# Side-chain replacements in a minibinder against a Bro-N domain-containing protein

The target is a Bro-N domain-containing protein. Its site is a mostly helical surface on which hydrophobic side chains lie among polar and charged ones.

Target sequence: MNIVAKSDLNFQGKAIVPVSGMSGIWLTSAEIANALQYKSAKSVTNLFNQNADEFTSGMTQVIESVTSGNYRKNVRVFSLRGAHLIAMFARTDVAKEFRRWVLDILDREMMHSPIAKQFTDEELISLCYQQLWMENSQKVCKELYPAMKQIRSELSGKLYDIANETRHMSERNKAVLIRETKHLDKSNFVVKRAQQMLAKLRGEEWIH

Starting minibinder: DKEGKKLLKSLYKENKRLIKEIEKKTGDKKIAKQLTKVYKKLKDEAEKTEDIIFAIGQMSPGNVAFKALLKELN

Here is the predicted structure of the unmutated complex.
């Protein structure tokens, strides 16, 4: 999930409005044309068509857009990487500045979602196991507390604290891990073996 | 993996041994019964899965707690 506020995108005094409802930042040909000081979106479309073999599925796609009048049309959109590549073909001074601006946003996006950028699937699985081990530890402490209190163990206070005082943090961390593990590569052996654990983390029943 | 299964069996054995030592030190059969109930619940959860990593995680917190209690009793 991108944490960069879409309304905060401003290039040389121009508000850049990403497409609503998409995962990540995607720009229409019209938005890119406006940023590059072209008279129409057709200039961007021409640059794309002339160089289409260089664009991957992660750089561009076609979506259906609905206006307030229920008018529907297909619109080509570009990710930040795709917009950067368009600007490489544009060969203008404003395109050079737009490329720098895009790279600055991509750097900020990495800083705002460092967990997904810094962890492999295997490392995320390890953190999920640690989360469930912490939840189990909280349960064990809760179940042991009456016995420890009865024999006046000095550990009883620590057991109570672990069971109760850490719960809110582990609930917050659980939500983060569920979110960040939605798209694990199921062909990865470690991910495949962990499916029962992941089901438990998500509150799902494991069906054999 | 064979190393994970060996560790899990070791945790089962050690948890049982620790509970017996706690019973001996306290002279309290009621406490030992309560600890055994916790141990059996954790073991049952560990045995429901083929995921050795998860199973070890089910047994380890009890092992740590029982060791800490026994150290306090000594």
């Amino acid at each position: 999930m991108n944490i960069v506020a879409k309304s905060d995108l401003n290039f040389q005094g121009k508000a850049i409005v990403p497409v609503s409802g998409m995962s990540g930042i995607w720009l229409t040909s019209a938005e890119i044309a406006n940023a590059l000081q072209y008279k129409s979106a057709k200039s961007v479309t021409n640059l794309f068509n002339q160089n289409a073999d260089e664009f991957t599925s992660g750089m561009t796609q076609v979506i259906e857009s609905v206006t307030s009048g229920n008018y529907r049309k297909n619109v080509r959109v570009f990710s930040l990487r795709g917009a950067h590549l368009i600007a490489m073909f544009a060969r203008t001074d404003v395109a050079k500045e737009f490329r720098r601006w895009v790279l600055d946003i991509l750097d900020r996006e990495m800083m705002h979602s460092p967990i997904a950028k810094q962890f492999t699937d295997e490392e995320l699985i390890s953190l999920c196991y640690q989360q469930l081990w912490m939840e189990n530890s909280q349960k064990v402490c809760k179940e042991l507390y009456p016995a420890m209190k009865q024999i006046r163990s000095e550990l009883s206070g620590k057991l109570y604290d672990i069971a109760n005082e850490t719960r809110h943090m582990s609930e917050r961390n659980k939500a983060v891990l569920i979110r960040e593990t939605k798209h694990l590569d199921k062909s990865n052996f470690v991910v495949k073996r962990a499916q029962q654990m992941l089901a438990k983390l998500r509150g799902e029943e494991w069906i054999h | 993996d064979k190393e994970g299964k060996k560790l899990l069996k070791s945790l089962y054995k050690e948890n049982k041994r620790l509970i017996k030592e706690i019973e001996k030190k306290t002279g309290d059969k009621k406490i030992a019964k309560q600890l055994t109930k916790v141990y059996k619940k954790l073991k049952d959860e560990a045995e429901k899965t083929e995921d050795i990593i998860f199973a070890i995680g089910q047994m380890s917190p009890g092992n740590v707690a029982f060791k800490a209690l026994l150290k306090e009793l000594n």

Helix 2 of the 74-residue binder lies along the target from V140 to I151, while helix 3 spans target Y129 to E154. The loop between them reaches target Y129 and Q196. All structures and binding outcomes here are computed, not measured. Each mutant is built from and compared with the reference, the best design so far.

## 1. T49L

Predicted binding is greatly impaired under T49L. Binder T49 sits in the connecting loop and hydrogen-bonds to target Q196. Leucine is bulkier and has no hydroxyl to make that bond. Either difference could explain the loss, but the mutant cannot be placed reliably on the target, so its contacts are unknown.

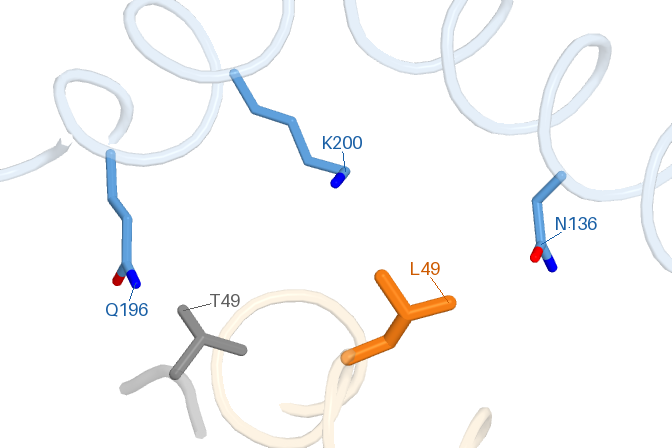
T49L overlaid on the reference pose near target N136, Q196 and K200, with the old side chain gray, the new one orange and target residues blue. Only one of the repeated predictions is pictured each time, with dashes for its possible hydrogen bonds; the text follows the consensus of the predictions, so the two can differ.

## 2. D51H

The D51H change seems to hurt modelled binding. Binder D51, also in the loop, rests against target Y129 and hydrogen-bonds to it. The mutant's position is uncertain, but a histidine ring may be a poor substitute for the compact carboxylate, a good acceptor for a tyrosine hydroxyl.

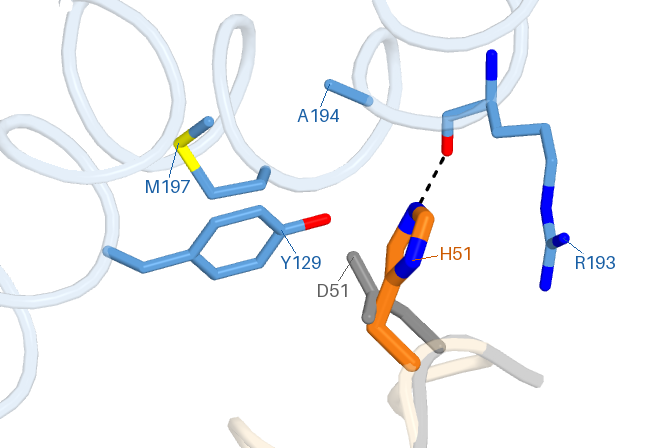
D51H with target Y129, R193, A194 and M197.

## 3. D51S

The D51S mutant is expected to bind more weakly than the reference. No dependable structure shows whether serine still reaches target Y129. Since a smaller residue loses ground as well as a larger one, the position probably needs aspartate's particular length or charge.

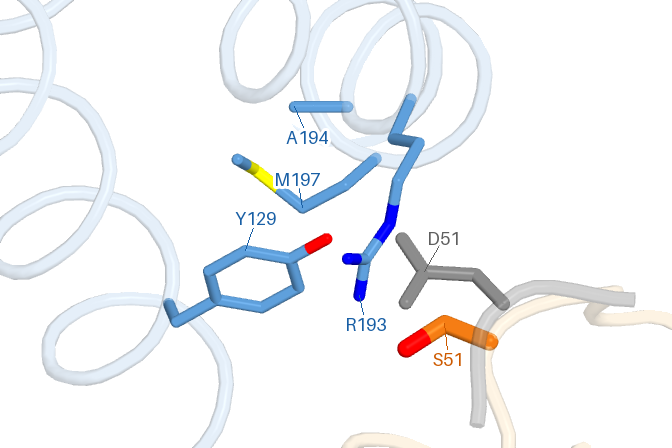
D51S with target Y129, R193, A194 and M197.

## 4. P61T

P61T is predicted to reduce affinity. Binder P61, in helix 3, lies against target S137 and V140. Threonine's contacts are unresolved, but exchanging a compact ring for a branched polar group may disturb both this fit and the local shape of the helix.

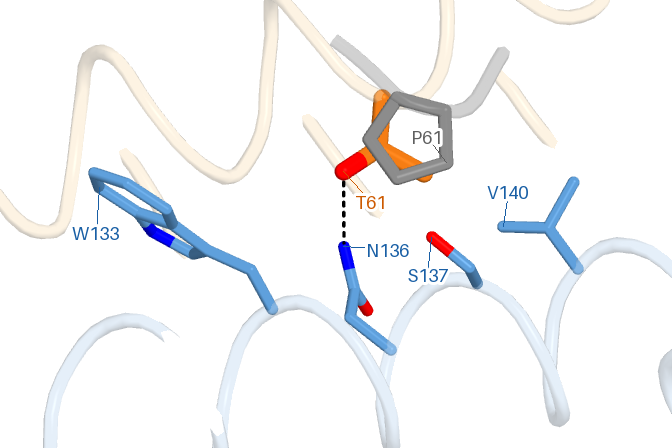
P61T with target W133, N136, S137 and V140.

## 5. K41R and T49N

K41R with T49N leaves a far weaker predicted binder. In the reference, K41 of helix 2 forms a salt bridge with target E143, and T49 bonds to target Q196. Arginine keeps the charge, whereas asparagine removes the hydroxyl, as leucine does. Suspicion therefore falls on position 49, although the replacements are not separated and the complex cannot be modelled with confidence.

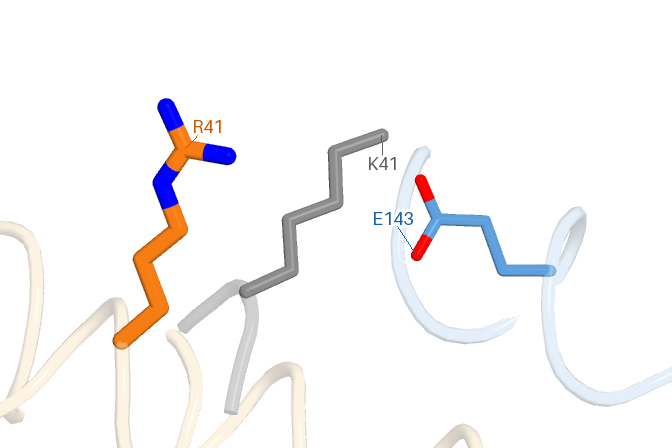
K41R overlaid on the reference pose beside target E143.

## 6. E72S

Computed binding is essentially preserved under E72S. Binder E72, near the end of helix 3, hydrogen-bonds to target S153 and the backbone of E154, but also approaches E154's negative charge. Serine keeps the S153 bond and touches target L155, while binder I53 and P61 lose contact with target W133 and V140, respectively. Relief of repulsion may offset the losses. The starting design remains the reference.

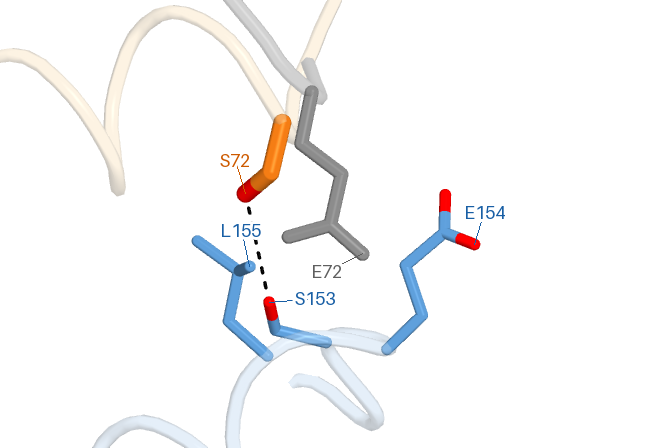
E72S with target S153, E154 and L155.

## 7. P61Q and E72L

Together, P61Q and E72L appear to hurt predicted binding. The first removes the ring facing target S137 and V140, and the second removes a polar partner for target S153. With no trustworthy placement for the mutant, the loss cannot be assigned to either.

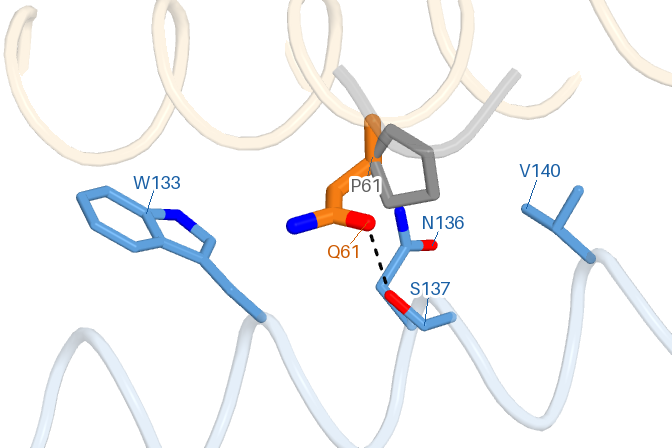
P61Q with target W133, N136, S137 and V140.

## 8. K48S and Q58I

The mutant carrying K48S and Q58I is expected to bind far more weakly than the reference. Binder K48, at the end of helix 2, only grazes target Q196, while Q58 in helix 3 makes a backbone hydrogen bond to target N136. These contacts do not explain so large a loss, and the new ones are unknown.

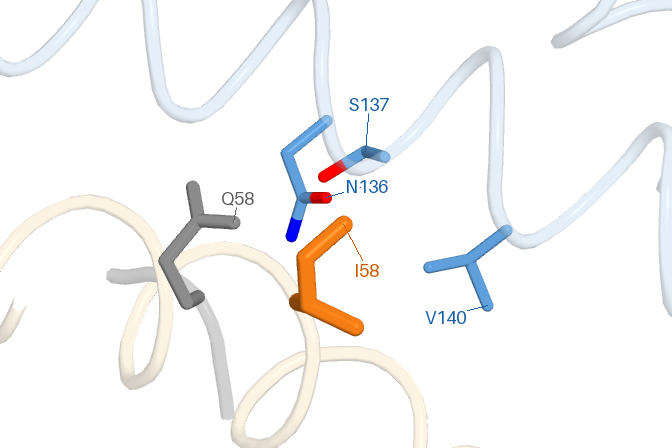
Q58I overlaid on the reference pose near target N136, S137 and V140.

## 9. L35E

L35E is computed to be strongly affinity-reducing. Binder L35, in helix 2, makes only marginal contact with target L144, and the mutant has no reliable pose. Leucine may support the binder's own core, where burying a charge would be costly.

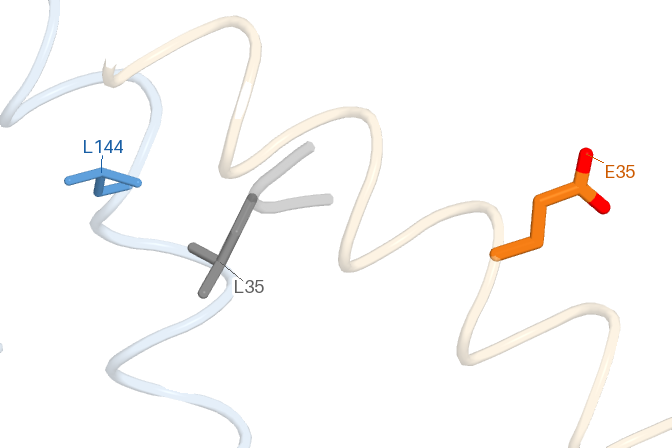
L35E overlaid on the reference pose beside target L144.

## 10. T49S and G57I

T49S with G57I makes the design a stronger predicted binder. Binder G57, in helix 3, offers only a backbone hydrogen bond to target N136. Isoleucine retains it and adds packing against target Y129, L132 and W133. Serine keeps a hydroxyl at position 49, though it now only brushes target Q196.

Elsewhere, binder E50 gains contact with target H208 and binder F54 with Q196, while I53 loses its contact with W133 and Q58 its backbone bond to N136. Covering the hydrophobic patch is a plausible source of the gain, but neither replacement is tested alone. Both enter the reference.

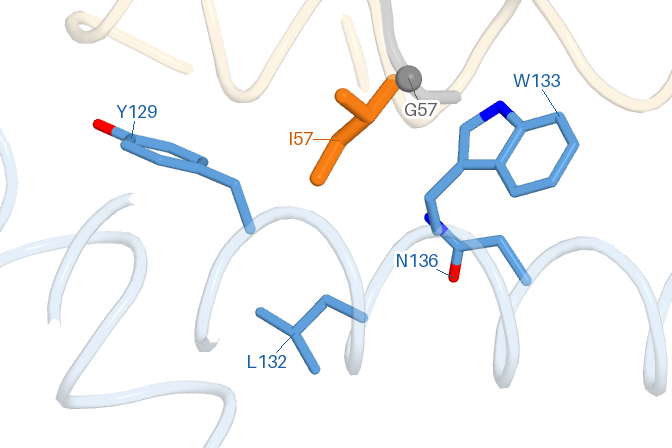
G57I with target Y129, L132, W133 and N136.

## 11. A65V

Modelled binding improves under A65V. Binder A65, in helix 3, scarcely reaches target V140 and L144. Valine's two extra methyl groups bring it against target L144 and L159, probably filling spare hydrophobic space, and binder A68 now meets target L155. A65V is carried forward.

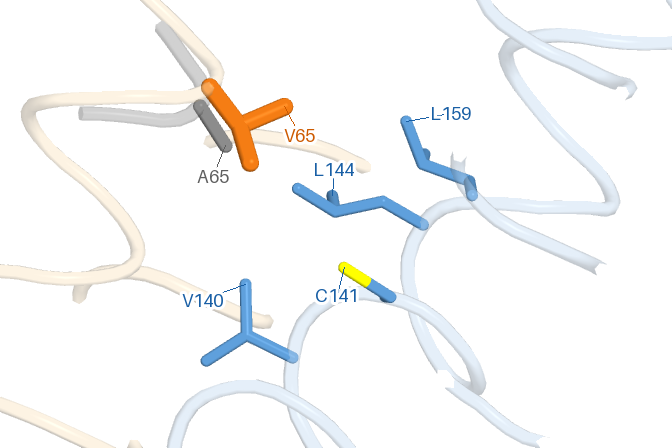
A65V with target V140, C141, L144 and L159.

## 12. P61T in the updated reference

Here P61T seems to hurt predicted binding severely. Binder P61 now nestles among target W133, N136, S137 and V140. Threonine's placement is again uncertain, but the closer surroundings may explain why the same replacement costs more than before.

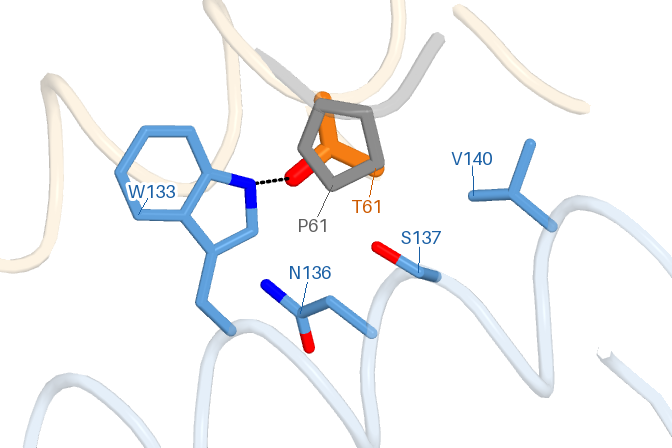
P61T among target W133, N136, S137 and V140.

## 13. D28I and V65E

The mutant with D28I and V65E is expected to show much weaker binding than the reference. Binder D28, in a loop, hardly contacts target I151, whereas V65 lies against target L144 and L159. A carboxylate between those leucines is the likelier problem, though no reliable structure confirms it and D28I may contribute.

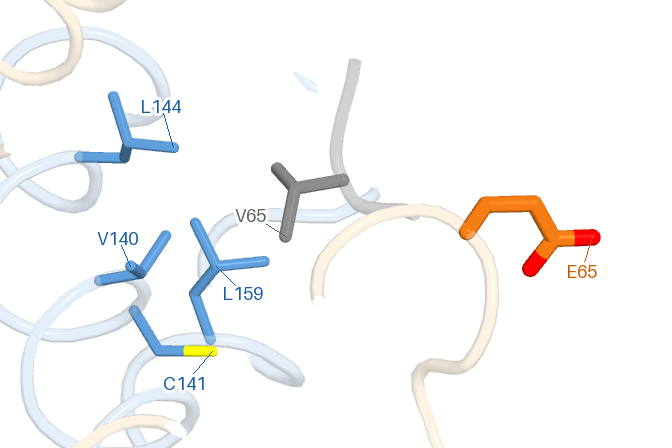
V65E overlaid on the reference pose near target V140, C141, L144 and L159.

## 14. L42Y

L42Y is predicted to enhance affinity. Binder L42, in helix 2, rests on target V140. Tyrosine keeps this contact and adds a hydrogen bond to target E143, so its ring and hydroxyl appear to suit a boundary between nonpolar and charged surface. Other hydrogen bonds rearrange: binder K48, S49 and Q58 gain bonds to target H208, Q196 and N136, respectively, while K48 and E50 lose backbone bonds to Q196. L42Y joins the reference.

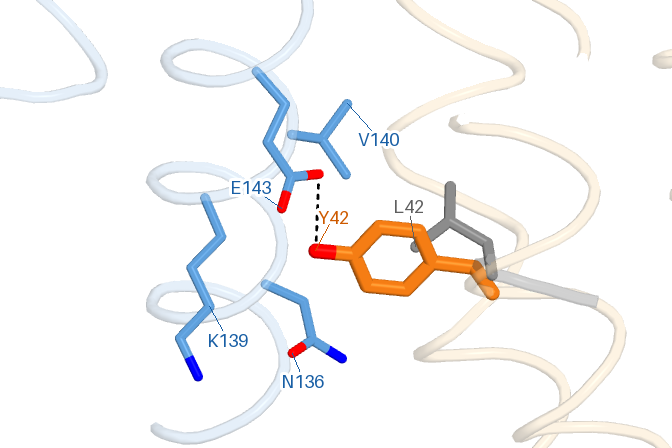
L42Y with target N136, K139, V140 and E143.

## 15. P61Q

P61Q leaves a far weaker binder in the prediction. Glutamine touches and hydrogen-bonds to target S137 but gives up proline's packing against W133, N136 and V140, and contacts along binder helix 2 shift too. A new polar bond apparently cannot repay the loss of a snug fit.

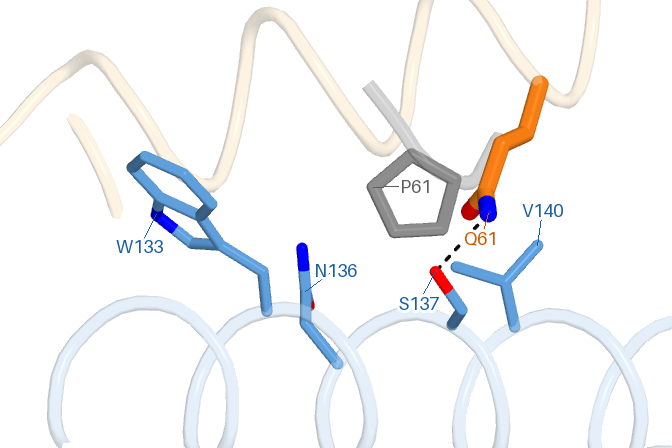
P61Q among target W133, N136, S137 and V140.

## 16. E72I

Predicted binding is impaired under E72I. Isoleucine lies against target R152 and L155 but forfeits the hydrogen bonds to S153 and the E154 backbone. Serine, which is tolerated in the starting design, keeps the S153 bond, suggesting that hydrogen bonding matters more here than charge.

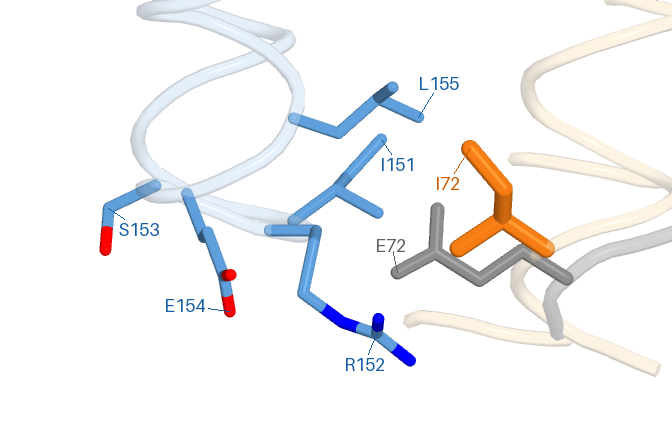
E72I with target R152, S153, E154 and L155.

## 17. F54L and A68Y

Combining F54L and A68Y seems to do little to computed binding. Both sit in binder helix 3. Leucine retains phenylalanine's contacts with target Q196 and K200 but loses L132 and M197, while tyrosine touches target L155 as alanine does. The replacements may each be neutral or may cancel. Neither is kept.

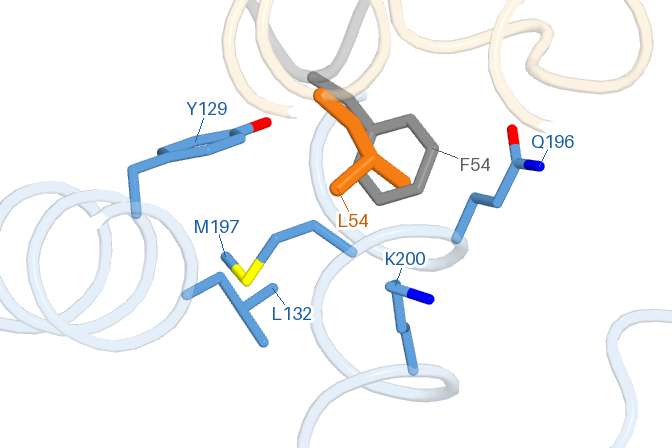
F54L with target L132, Q196, M197 and K200.

## What the target wants from a binder

The best design carries L42Y, T49S, G57I and A65V. It is predicted to bind far better than the start, with a confidently modelled interface.

Final sequence: DKEGKKLLKSLYKENKRLIKEIEKKTGDKKIAKQLTKVYKKYKDEAEKSEDIIFAIIQMSPGNVVFKALLKELN

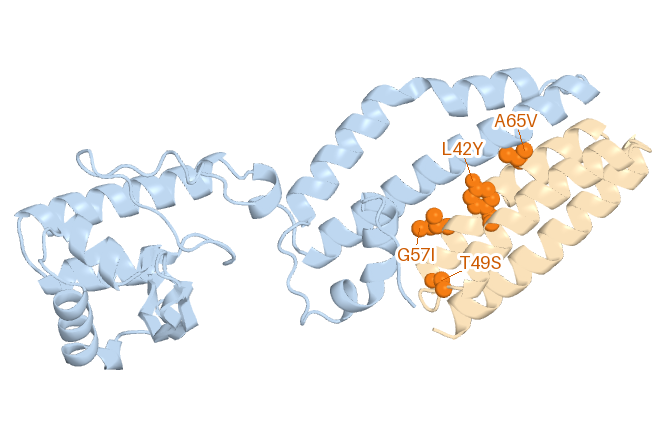
The final complex, with the target pale blue, the binder pale orange and side chains that differ from the start as orange spheres.

The predictions favor a closely fitted nonpolar face on binder helix 3: isoleucine at 57 against target L132 and W133, proline at 61, and valine at 65 against target L144. Binder F54 and L69 extend that face. On helix 2, they favor tyrosine at 42, next to the K41 salt bridge with target E143.

At the edges, they favor hydrogen-bonding side chains: probably a small hydroxyl at 49 for target Q196, aspartate at 51 for target Y129, and glutamate or serine at 72 for target S153. They argue against replacing P61 or D51, placing an aliphatic residue at 72, or introducing negative charge at 35 and probably 65. The pair K48S and Q58I is also best avoided, although its separate effects are unknown.